# Side-chain replacements in a nanobody against a YrrS family protein

## The starting design

The starting design was a nanobody (VHH) of 122 residues, modelled with all three complementarity-determining regions (CDRs) against a YrrS family protein from the Bacillus cereus group. The interfaces were generated by a model, and their scores gave predicted, unmeasured effects on binding.

Target sequence: QEKGSQTNPSWKPIGTEQGAKPEMKFKEGTVDWSEMKKAISYAVDVPESQLIFDFIGNNGNNKAYGNVRDKQSNKKYKVNIDWVENQGWKPASVQVVK

Starting nanobody sequence: QVQLQESGGGLVQAGGSLRLSCAASGTDKDIRTMGWYRQAPGKERELVASITYFGSTNYADSVKGRFTISRDNAKNTVYLQMNSLKPEDTAVYYCAVRESFYYSGGKPKYYWGQGTQVTVSS

Structure prediction before any mutation:
Amino acid sequence: QEKGSQTNPSWKPIGTEQGAKPEMKFKEGTVDWSEMKKAISYAVDVPESQLIFDFIGNNGNNKAYGNVRDKQSNKKYKVNIDWVENQGWKPASVQVVK
Amino acid sequence: QVQLQESGGGLVQAGGSLRLSCAASGTDKDIRTMGWYRQAPGKERELVASITYFGSTNYADSVKGRFTISRDNAKNTVYLQMNSLKPEDTAVYYCAVRESFYYSGGKPKYYWGQGTQVTVSS
């Protein structure tokens, strides 16, 4: 359910080392994983070290999502990210969840 | 570089109200947190209230229940509604904004206004 999702028109793609398309590898230690975490951190404006990444998953072709928690506030977020060709992941929405 | 324009300060009797505003302009910066700090004579600058882009707020204990922070994201403007003012609220109030961590290399980068005087007489 996407009710309560918010956007920020200032969001930009975070850059990429990959190229036109991501490889969509959801394994720690890959470039995909690193770039997805960076995009999620950017979306919620919380440093990666302050987030627990409960799950990062496939959301369709060149689309991913993350379920994360802020270590200090205990707030939970669902973050959708979309790939922009040659520019990397761009946040698409942020939803605060229970 | 972000430019901040504060307004709304002044002299008010104890128990009164003031509304501060601060508009952020400049380059296309991703402004994430906006807020108000204050500094009374002889004291350190302290946080009064802050608000994130998505509306999460934080208040100093001394102002909870009396002050309300809000923002208009379309205008990049933050407001502080100050009710039930007390003489100890007398200070210069500074607007502060922080851009996204992405653009600051993971360290917070703050921009500050020039300050607006609030004086609460008894």

Numbering was sequential along each chain, without an antibody scheme. In CDR1, Asp30 lay against target Ser10, while Arg32 hydrogen-bonded to the backbone of target Tyr42 and Ala43 and rested on target Asp45. In CDR2, Tyr53 met target Asn8, Phe54 sat among target Gln6, Thr7, Trp11 and Val94, and Ser56 hydrogen-bonded to target Lys75.

In CDR3, Arg98 formed a salt bridge with target Asp45. Phe101 made a backbone hydrogen bond to that same aspartate and lay against it and target Pro47. Tyr102 contacted target Ile14 and Tyr42 and hydrogen-bonded to the Ile14 backbone.

Each candidate was built from and compared with the baseline, the best design up to that point.

## Candidate 1: Tyr102→Phe

Replacing Tyr102 in CDR3 with phenylalanine was predicted to leave binding about the same, and the baseline was kept. Without the hydroxyl, the hydrogen bond to the backbone of target Ile14 disappeared, but the ring still met target Ile14 and Tyr42 and also reached Lys38. Either the hydrogen bond contributed little or the added packing made up for it.

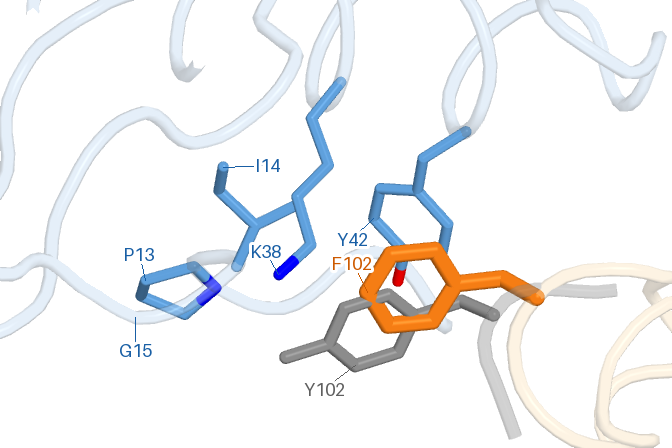
Tyr102→Phe near target Ile14, Lys38 and Tyr42, with the old side chain in gray, the new one in orange and target residues in blue. Here and below, any dashes link polar atoms that lie close in one sampled model; the discussion ignores those that don't recur across predictions.

## Candidate 2: Lys29→Thr, Tyr53→Ile and Tyr103→Leu

These replacements, one in each CDR, were together predicted to weaken binding greatly. Binder Lys29 had only grazed target Ser10, and binder Tyr103 had been similarly marginal at target Lys12 and Tyr42, whereas Tyr53 had rested against target Asn8. The candidate could not be placed reliably on the target. Exchanging the flat ring at position 53 for a branched side chain may have mattered, but the three effects could not be separated.

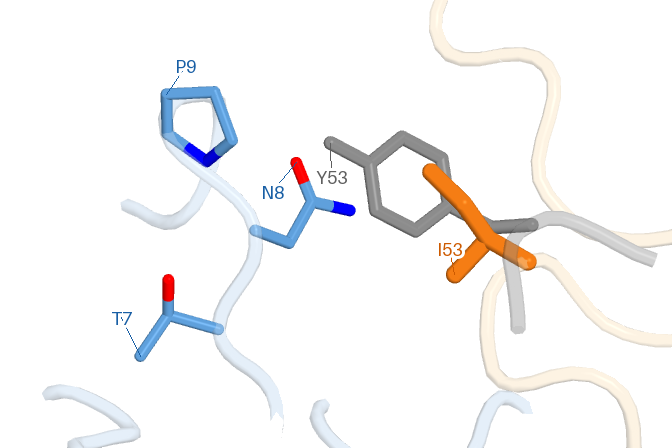
Tyr53→Ile beside target Thr7, Asn8 and Pro9.

## Candidate 3: Phe101→Tyr

By the score, Phe101→Tyr in CDR3 was about level with the baseline, and it was not adopted. Tyrosine reproduced the backbone hydrogen bond to target Asp45 and the packing against Asp45 and Pro47. Its hydroxyl found no new partner, suggesting that the ring common to both residues did the work in this setting.

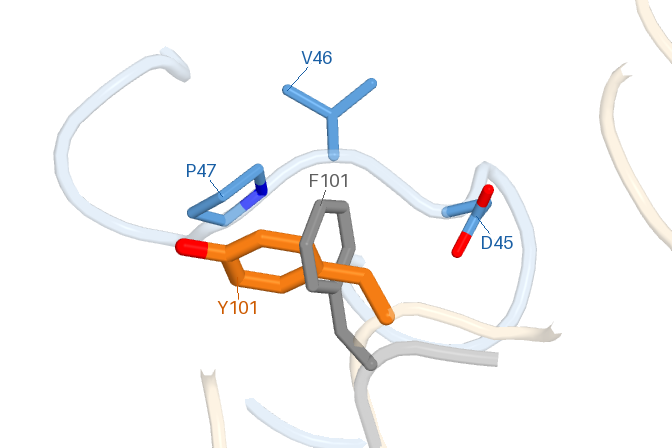
Phe101→Tyr beside target Asp45, Val46 and Pro47.

## Candidate 4: Tyr53→Gly

Tyr53→Gly in CDR2 was predicted to diminish binding sharply. It removed the whole side chain that had lain against target Asn8, and no dependable binding arrangement emerged. Glycine also gives a backbone more freedom, so the cost could have come from lost contact, a looser CDR2, or both.

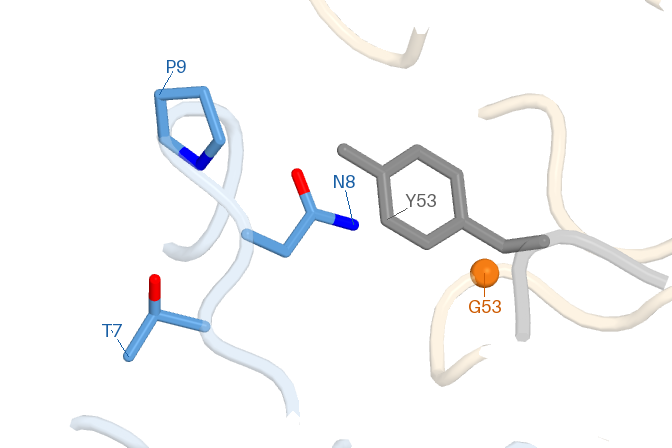
Tyr53→Gly next to target Thr7, Asn8 and Pro9.

## Candidate 5: Phe54→Arg

The candidate carrying Phe54→Arg in CDR2 was far inferior by the score. Phenylalanine had occupied a partly hydrophobic site formed by target Gln6, Thr7, Trp11 and Val94; with arginine, the nanobody's position became uncertain. A flexible, charged side chain was probably a poor substitute for a ring beside tryptophan and valine.

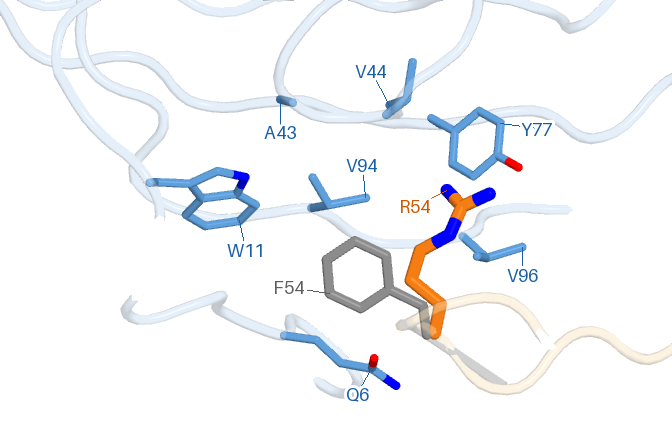
Phe54→Arg, laid onto the baseline pose, among target Gln6, Trp11, Ala43, Val94 and Val96.

## Candidate 6: Phe101→Ser

Serine in place of Phe101 in CDR3 was predicted to weaken binding severely. The model gave no trustworthy complex. Serine could in principle have kept the backbone hydrogen bond to target Asp45, but it is too small to cover Asp45 and Pro47 as the ring had, which suggested that this packing mattered.

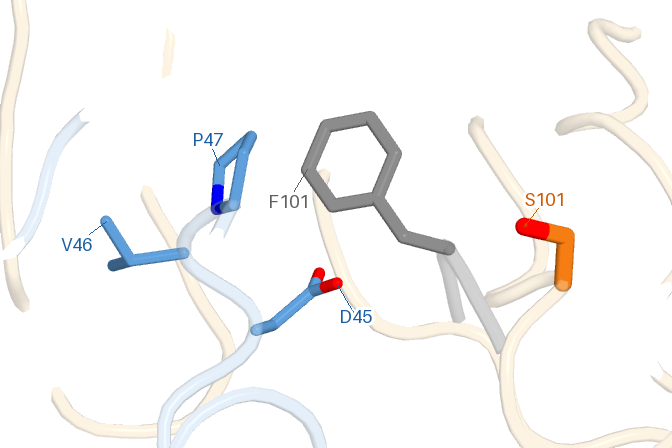
Phe101→Ser with target Asp45, Val46 and Pro47.

## Candidate 7: Tyr53→Leu, Phe54→Gln and Ser100→Thr

This combination was far inferior to the baseline by the score. It removed both adjacent CDR2 rings, which had contacted target Asn8 and the site around target Trp11, and enlarged a CDR3 serine that had only brushed target Tyr42 and Asp45. New contacts could not be assigned with confidence. Loss of aromatic packing was a plausible cause, although no single replacement was isolated.

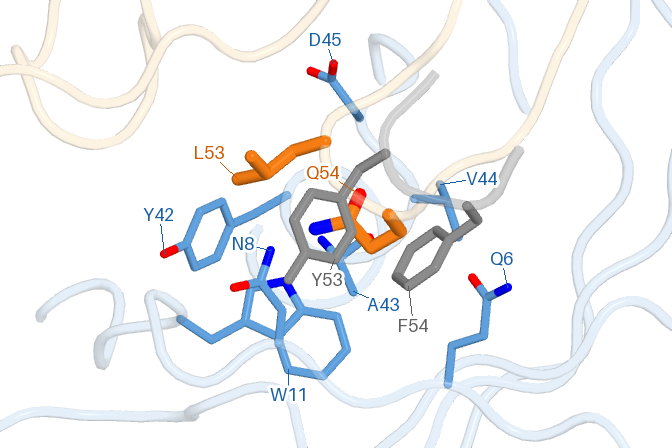
Phe54→Gln and Tyr53→Leu near target Gln6, Asn8, Trp11 and Ala43.

## Candidate 8: Asp30→Leu

Asp30→Leu in CDR1 was predicted to diminish binding. Aspartate had rested on target Ser10, whereas leucine found no consistent partner, and the nanobody shifted. Binder Thr33 gained a hydrogen bond to target Asp45, and binder Phe54 and Phe101 reached target Tyr77 and Val46, respectively. However, binder Arg32 lost its hydrogen bonds to the backbone of target Tyr42 and Ala43, along with its packing on Asp45. The gains apparently did not repay that loss.

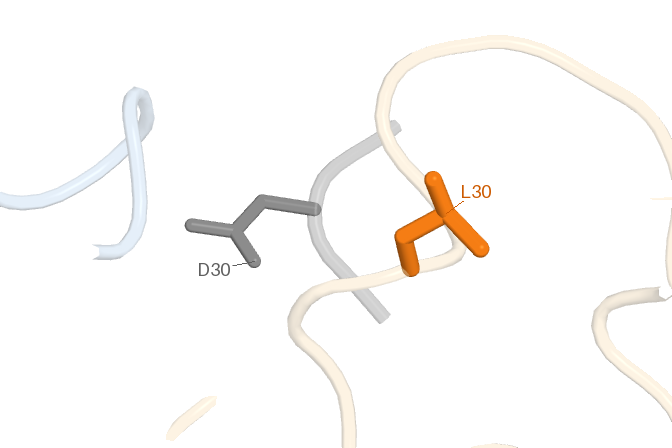
Asp30→Leu, with the old binder laid onto the new pose and no target residue near enough to be drawn.

## Candidate 9: Ser56→Arg

Introducing arginine at Ser56 in CDR2 was predicted to weaken binding greatly. The serine had hydrogen-bonded to target Lys75, and the candidate had no well-defined placement. Arginine would bring a bulky, positively charged group toward that lysine, so repulsion or crowding was a reasonable explanation.

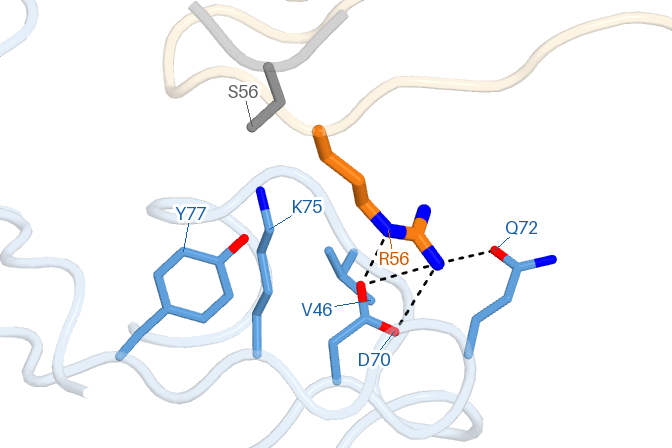
Ser56→Arg near target Asp70, Gln72, Lys75 and Tyr77.

## Candidate 10: Asp28→Thr, Phe101→His and Tyr103→Pro

With these three replacements, the nanobody was far inferior by the score. Asp28 in CDR1 and Tyr103 in CDR3 had made only glancing contact around target Lys12, while Phe101 had lain over target Asp45 and Pro47. No reliable complex was obtained. The smaller, more polar histidine may have packed less well, and proline may have distorted CDR3, but a contribution from position 28 could not be excluded.

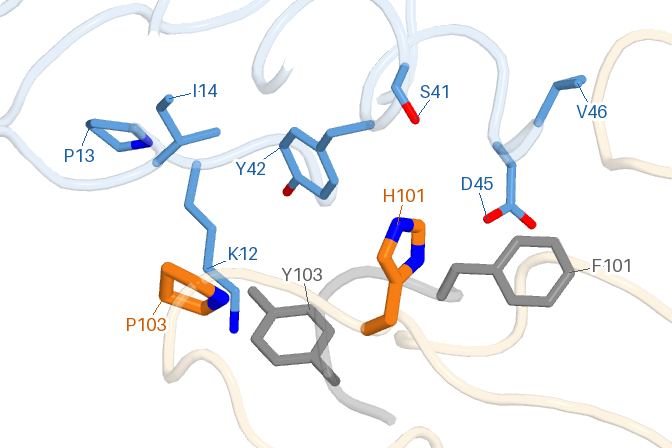
Phe101→His and Tyr103→Pro with target Lys12, Ile14, Tyr42 and Asp45.

## Candidate 11: Phe54→His

Phe54→His in CDR2 was predicted to diminish binding steeply, so the starting design remained the baseline. Although histidine retained a flat ring, the model could not settle on a pose. Taken with the arginine result, this suggested that the site around target Trp11 and Val94 preferred a larger, more hydrophobic ring.

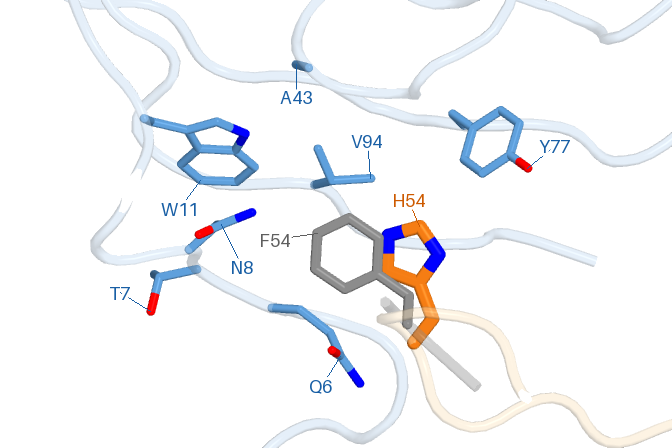
Phe54→His among target Gln6, Thr7, Trp11 and Val94.

## Candidate 12: Asp30→Phe, Arg32→His and Phe54→Tyr

Together these replacements were predicted to boost binding, and all three entered the baseline. In CDR1, Phe30 exchanged the aspartate's contact with target Ser10 for packing against target Asn8, Trp11, Tyr42 and Ala43, spanning a loop and a helix. His32 gave up the arginine's hydrogen bonds to the helix backbone, but hydrogen-bonded to target Asp45 while still lying against it.

In CDR2, Tyr54 contacted target Gln6, Trp11, Val94 and Val96 and hydrogen-bonded to the backbone of target Ala43, formerly a partner of binder Arg32. Elsewhere, binder Tyr53 gained packing on target Thr7 and a hydrogen bond to its backbone, and binder Ser100 gained a hydrogen bond to target Asp45. The replacements may have complemented one another, with two rings taking over the helix contacts that arginine vacated, but none could be credited alone.

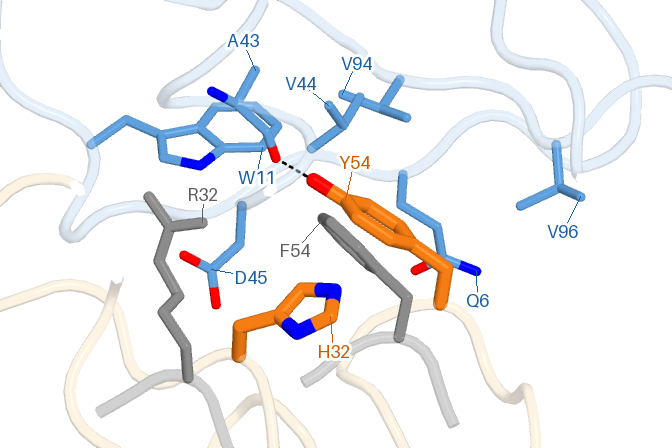
Phe54→Tyr and Arg32→His near target Trp11, Ala43, Asp45, Val94 and Val96.

## Candidate 13: Phe101→Tyr

On the new baseline, Phe101→Tyr in CDR3 was superior by the score and was carried forward. Both residues made the same backbone hydrogen bond to target Asp45 and lay against Asp45 and Pro47, so the contacts did not explain the gain. The same replacement had been neutral in candidate 3, indicating that its value depended on the rest of the binder.

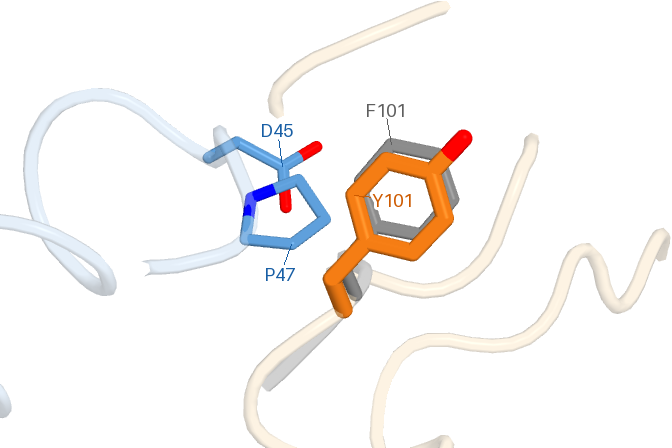
Phe101→Tyr alongside target Asp45 and Pro47.

## Candidate 14: Asp28→Ser

Asp28→Ser in CDR1 was predicted to weaken binding sharply. Though peripheral at the start, Asp28 by now held target Lys12 through both a salt bridge and a backbone hydrogen bond. Serine merely skimmed target Ser10 and Lys12. Binder Tyr53 also lost a hydrogen bond to target Asn8, and binder Tyr103 lost contact with target Tyr42. The negative charge probably helped to secure this edge of the interface.

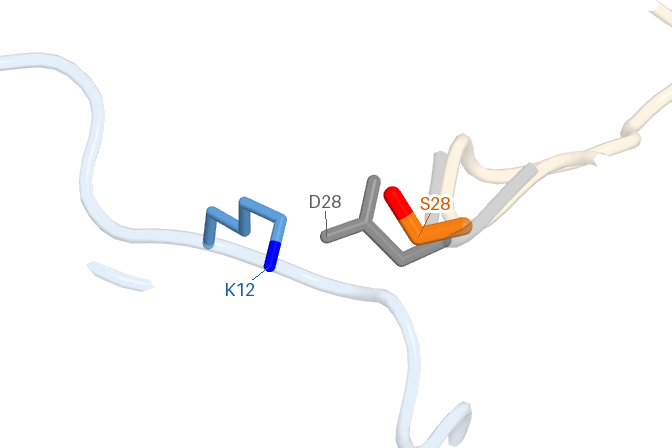
Asp28→Ser beside target Lys12.

## Candidate 15: Lys29→Met

Methionine at Lys29 in CDR1 made the candidate far inferior by the score. Lysine had scarcely reached target Ser10 and Lys12, and methionine made no lasting contact. Nevertheless, the nanobody moved: Asp28 lost its backbone hydrogen bond to target Lys12, and Phe30 separated from target Trp11 and Tyr42. Lys29 may therefore have acted indirectly, by favoring a loop shape that positioned its neighbors.

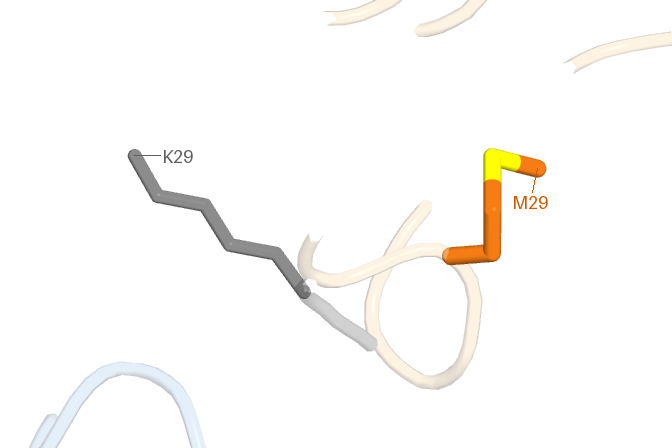
Lys29→Met, with the old binder superimposed on the new pose and no target residue within drawing range.

## Candidate 16: Tyr54→Phe

Returning Tyr54 in CDR2 to phenylalanine was predicted to diminish binding greatly. The ring still met target Gln6, Val94 and Val96 and added Tyr77, but the hydrogen bond to the backbone of target Ala43 was gone. Binder Asp28 lost its backbone hydrogen bond to target Lys12, and binder Tyr53 lost its hold on target Thr7. New contacts of Phe30 with target Ser10 and Tyr53 with target Trp11 evidently did not compensate. This reversal isolated one part of candidate 12 and implied that the hydroxyl helped to align the revised interface.

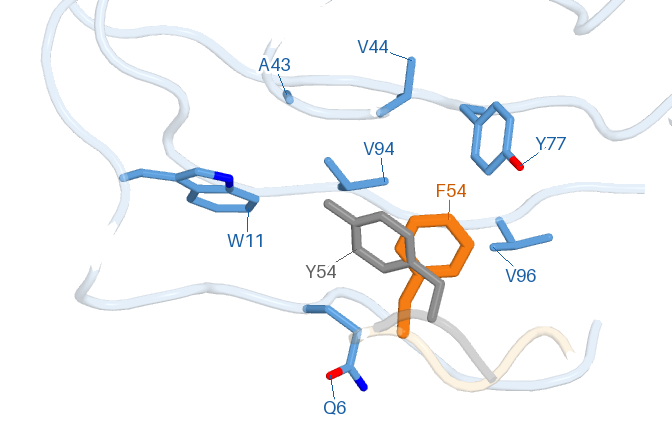
Tyr54→Phe among target Gln6, Ala43, Tyr77, Val94 and Val96.

## Candidate 17: Ser56→Ile

Ser56→Ile in CDR2 was predicted to strengthen binding, and the candidate became the baseline. By this stage serine made only faint contact with target Lys75. Isoleucine packed against both Lys75 and Tyr77, in the target's strand region. Its compact hydrocarbon side chain probably suited the lysine's aliphatic stem and the tyrosine ring, without the length and charge that arginine had introduced on the earlier baseline.

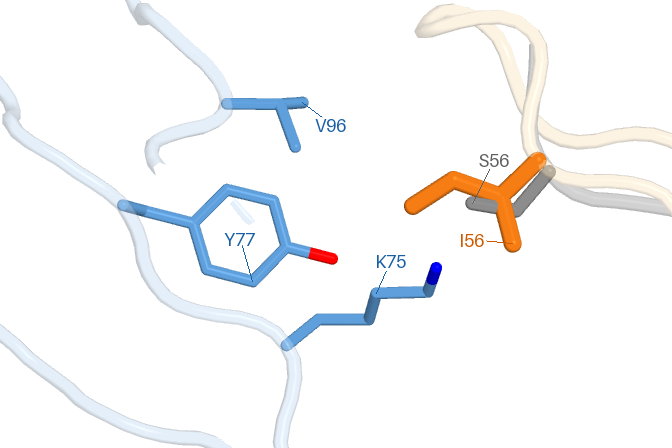
Ser56→Ile near target Lys75, Tyr77 and Val96.

## Candidate 18: Tyr53→Phe, Tyr54→Phe and Tyr101→Leu

Replacing these three tyrosines was predicted to weaken binding severely, and the baseline was retained. The candidate lacked a credible pose. Binder Tyr53 had hydrogen-bonded to target Asn8 and the Thr7 backbone, Tyr54 had bonded to the backbone of target Ala43, and Tyr101 had covered target Asp45 and Pro47. Tyr54→Phe had been very costly alone and might have sufficed here, leaving the effects of the other two replacements unresolved.

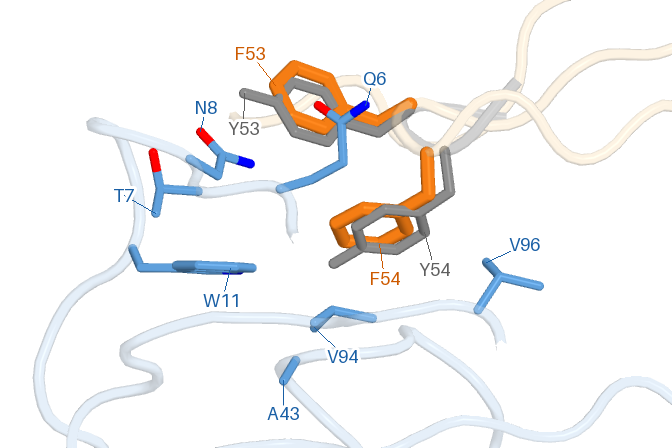
Tyr54→Phe and Tyr53→Phe with target Thr7, Asn8, Trp11 and Ala43.

## The final design

Candidate 17 was the best design overall and was far superior to the start by the score. It carried Asp30→Phe, Arg32→His, Phe54→Tyr, Ser56→Ile and Phe101→Tyr, and its interface was predicted with confidence.

Final nanobody sequence: QVQLQESGGGLVQAGGSLRLSCAASGTDKFIHTMGWYRQAPGKERELVASITYYGITNYADSVKGRFTISRDNAKNTVYLQMNSLKPEDTAVYYCAVRESYYYSGGKPKYYWGQGTQVTVSS

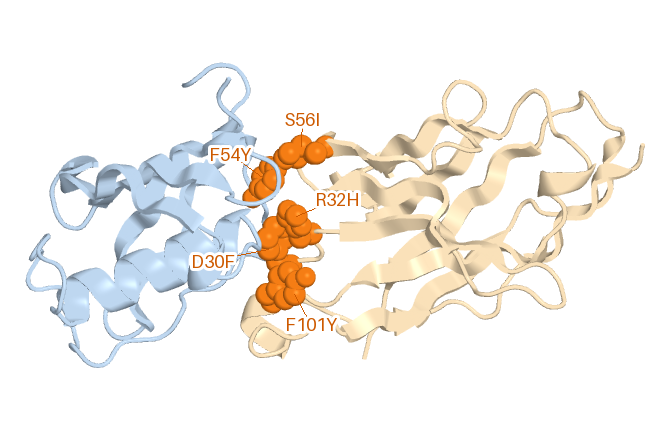
The whole final complex, with the target in pale blue, the binder in pale orange and side chains that differ from the start as orange spheres.

## What the predictions favored against this target

The predictions favored aromatic residues in CDR2 that combined packing with hydrogen bonding. The clearest case was binder Tyr54, which lay against target Gln6, Val94 and Val96 and bonded to the Ala43 backbone. Binder Tyr53 engaged target Thr7 and Asn8, and a branched hydrophobic residue at position 56 suited target Lys75 and Tyr77. In CDR1, the favored arrangement had an acidic residue at 28 facing target Lys12, lysine retained at 29, and phenylalanine at 30 against target Trp11 and Tyr42, although Phe30 and His32 were introduced only as part of a group.

Target Asp45 was the main polar anchor, receiving a salt bridge from binder Arg98 and hydrogen bonds from His32, Ser100 and the backbone of Tyr101. His32 also bonded to the backbone of target Val44. Binder position 101 favored a six-membered aromatic ring against target Pro47, with tyrosine preferred in the later setting. Position 102, beside target Ile14 and Tyr42, accepted either tyrosine or phenylalanine in the starting design.

The predictions argued against glycine at binder position 53, serine at 101, arginine or histidine at 54, arginine at 56 and leucine at 30. Once the interface had been revised, they also disfavored removing the Tyr54 hydroxyl or exchanging the charged residues at 28 and 29 for serine and methionine, even though Lys29 itself had little contact with the target.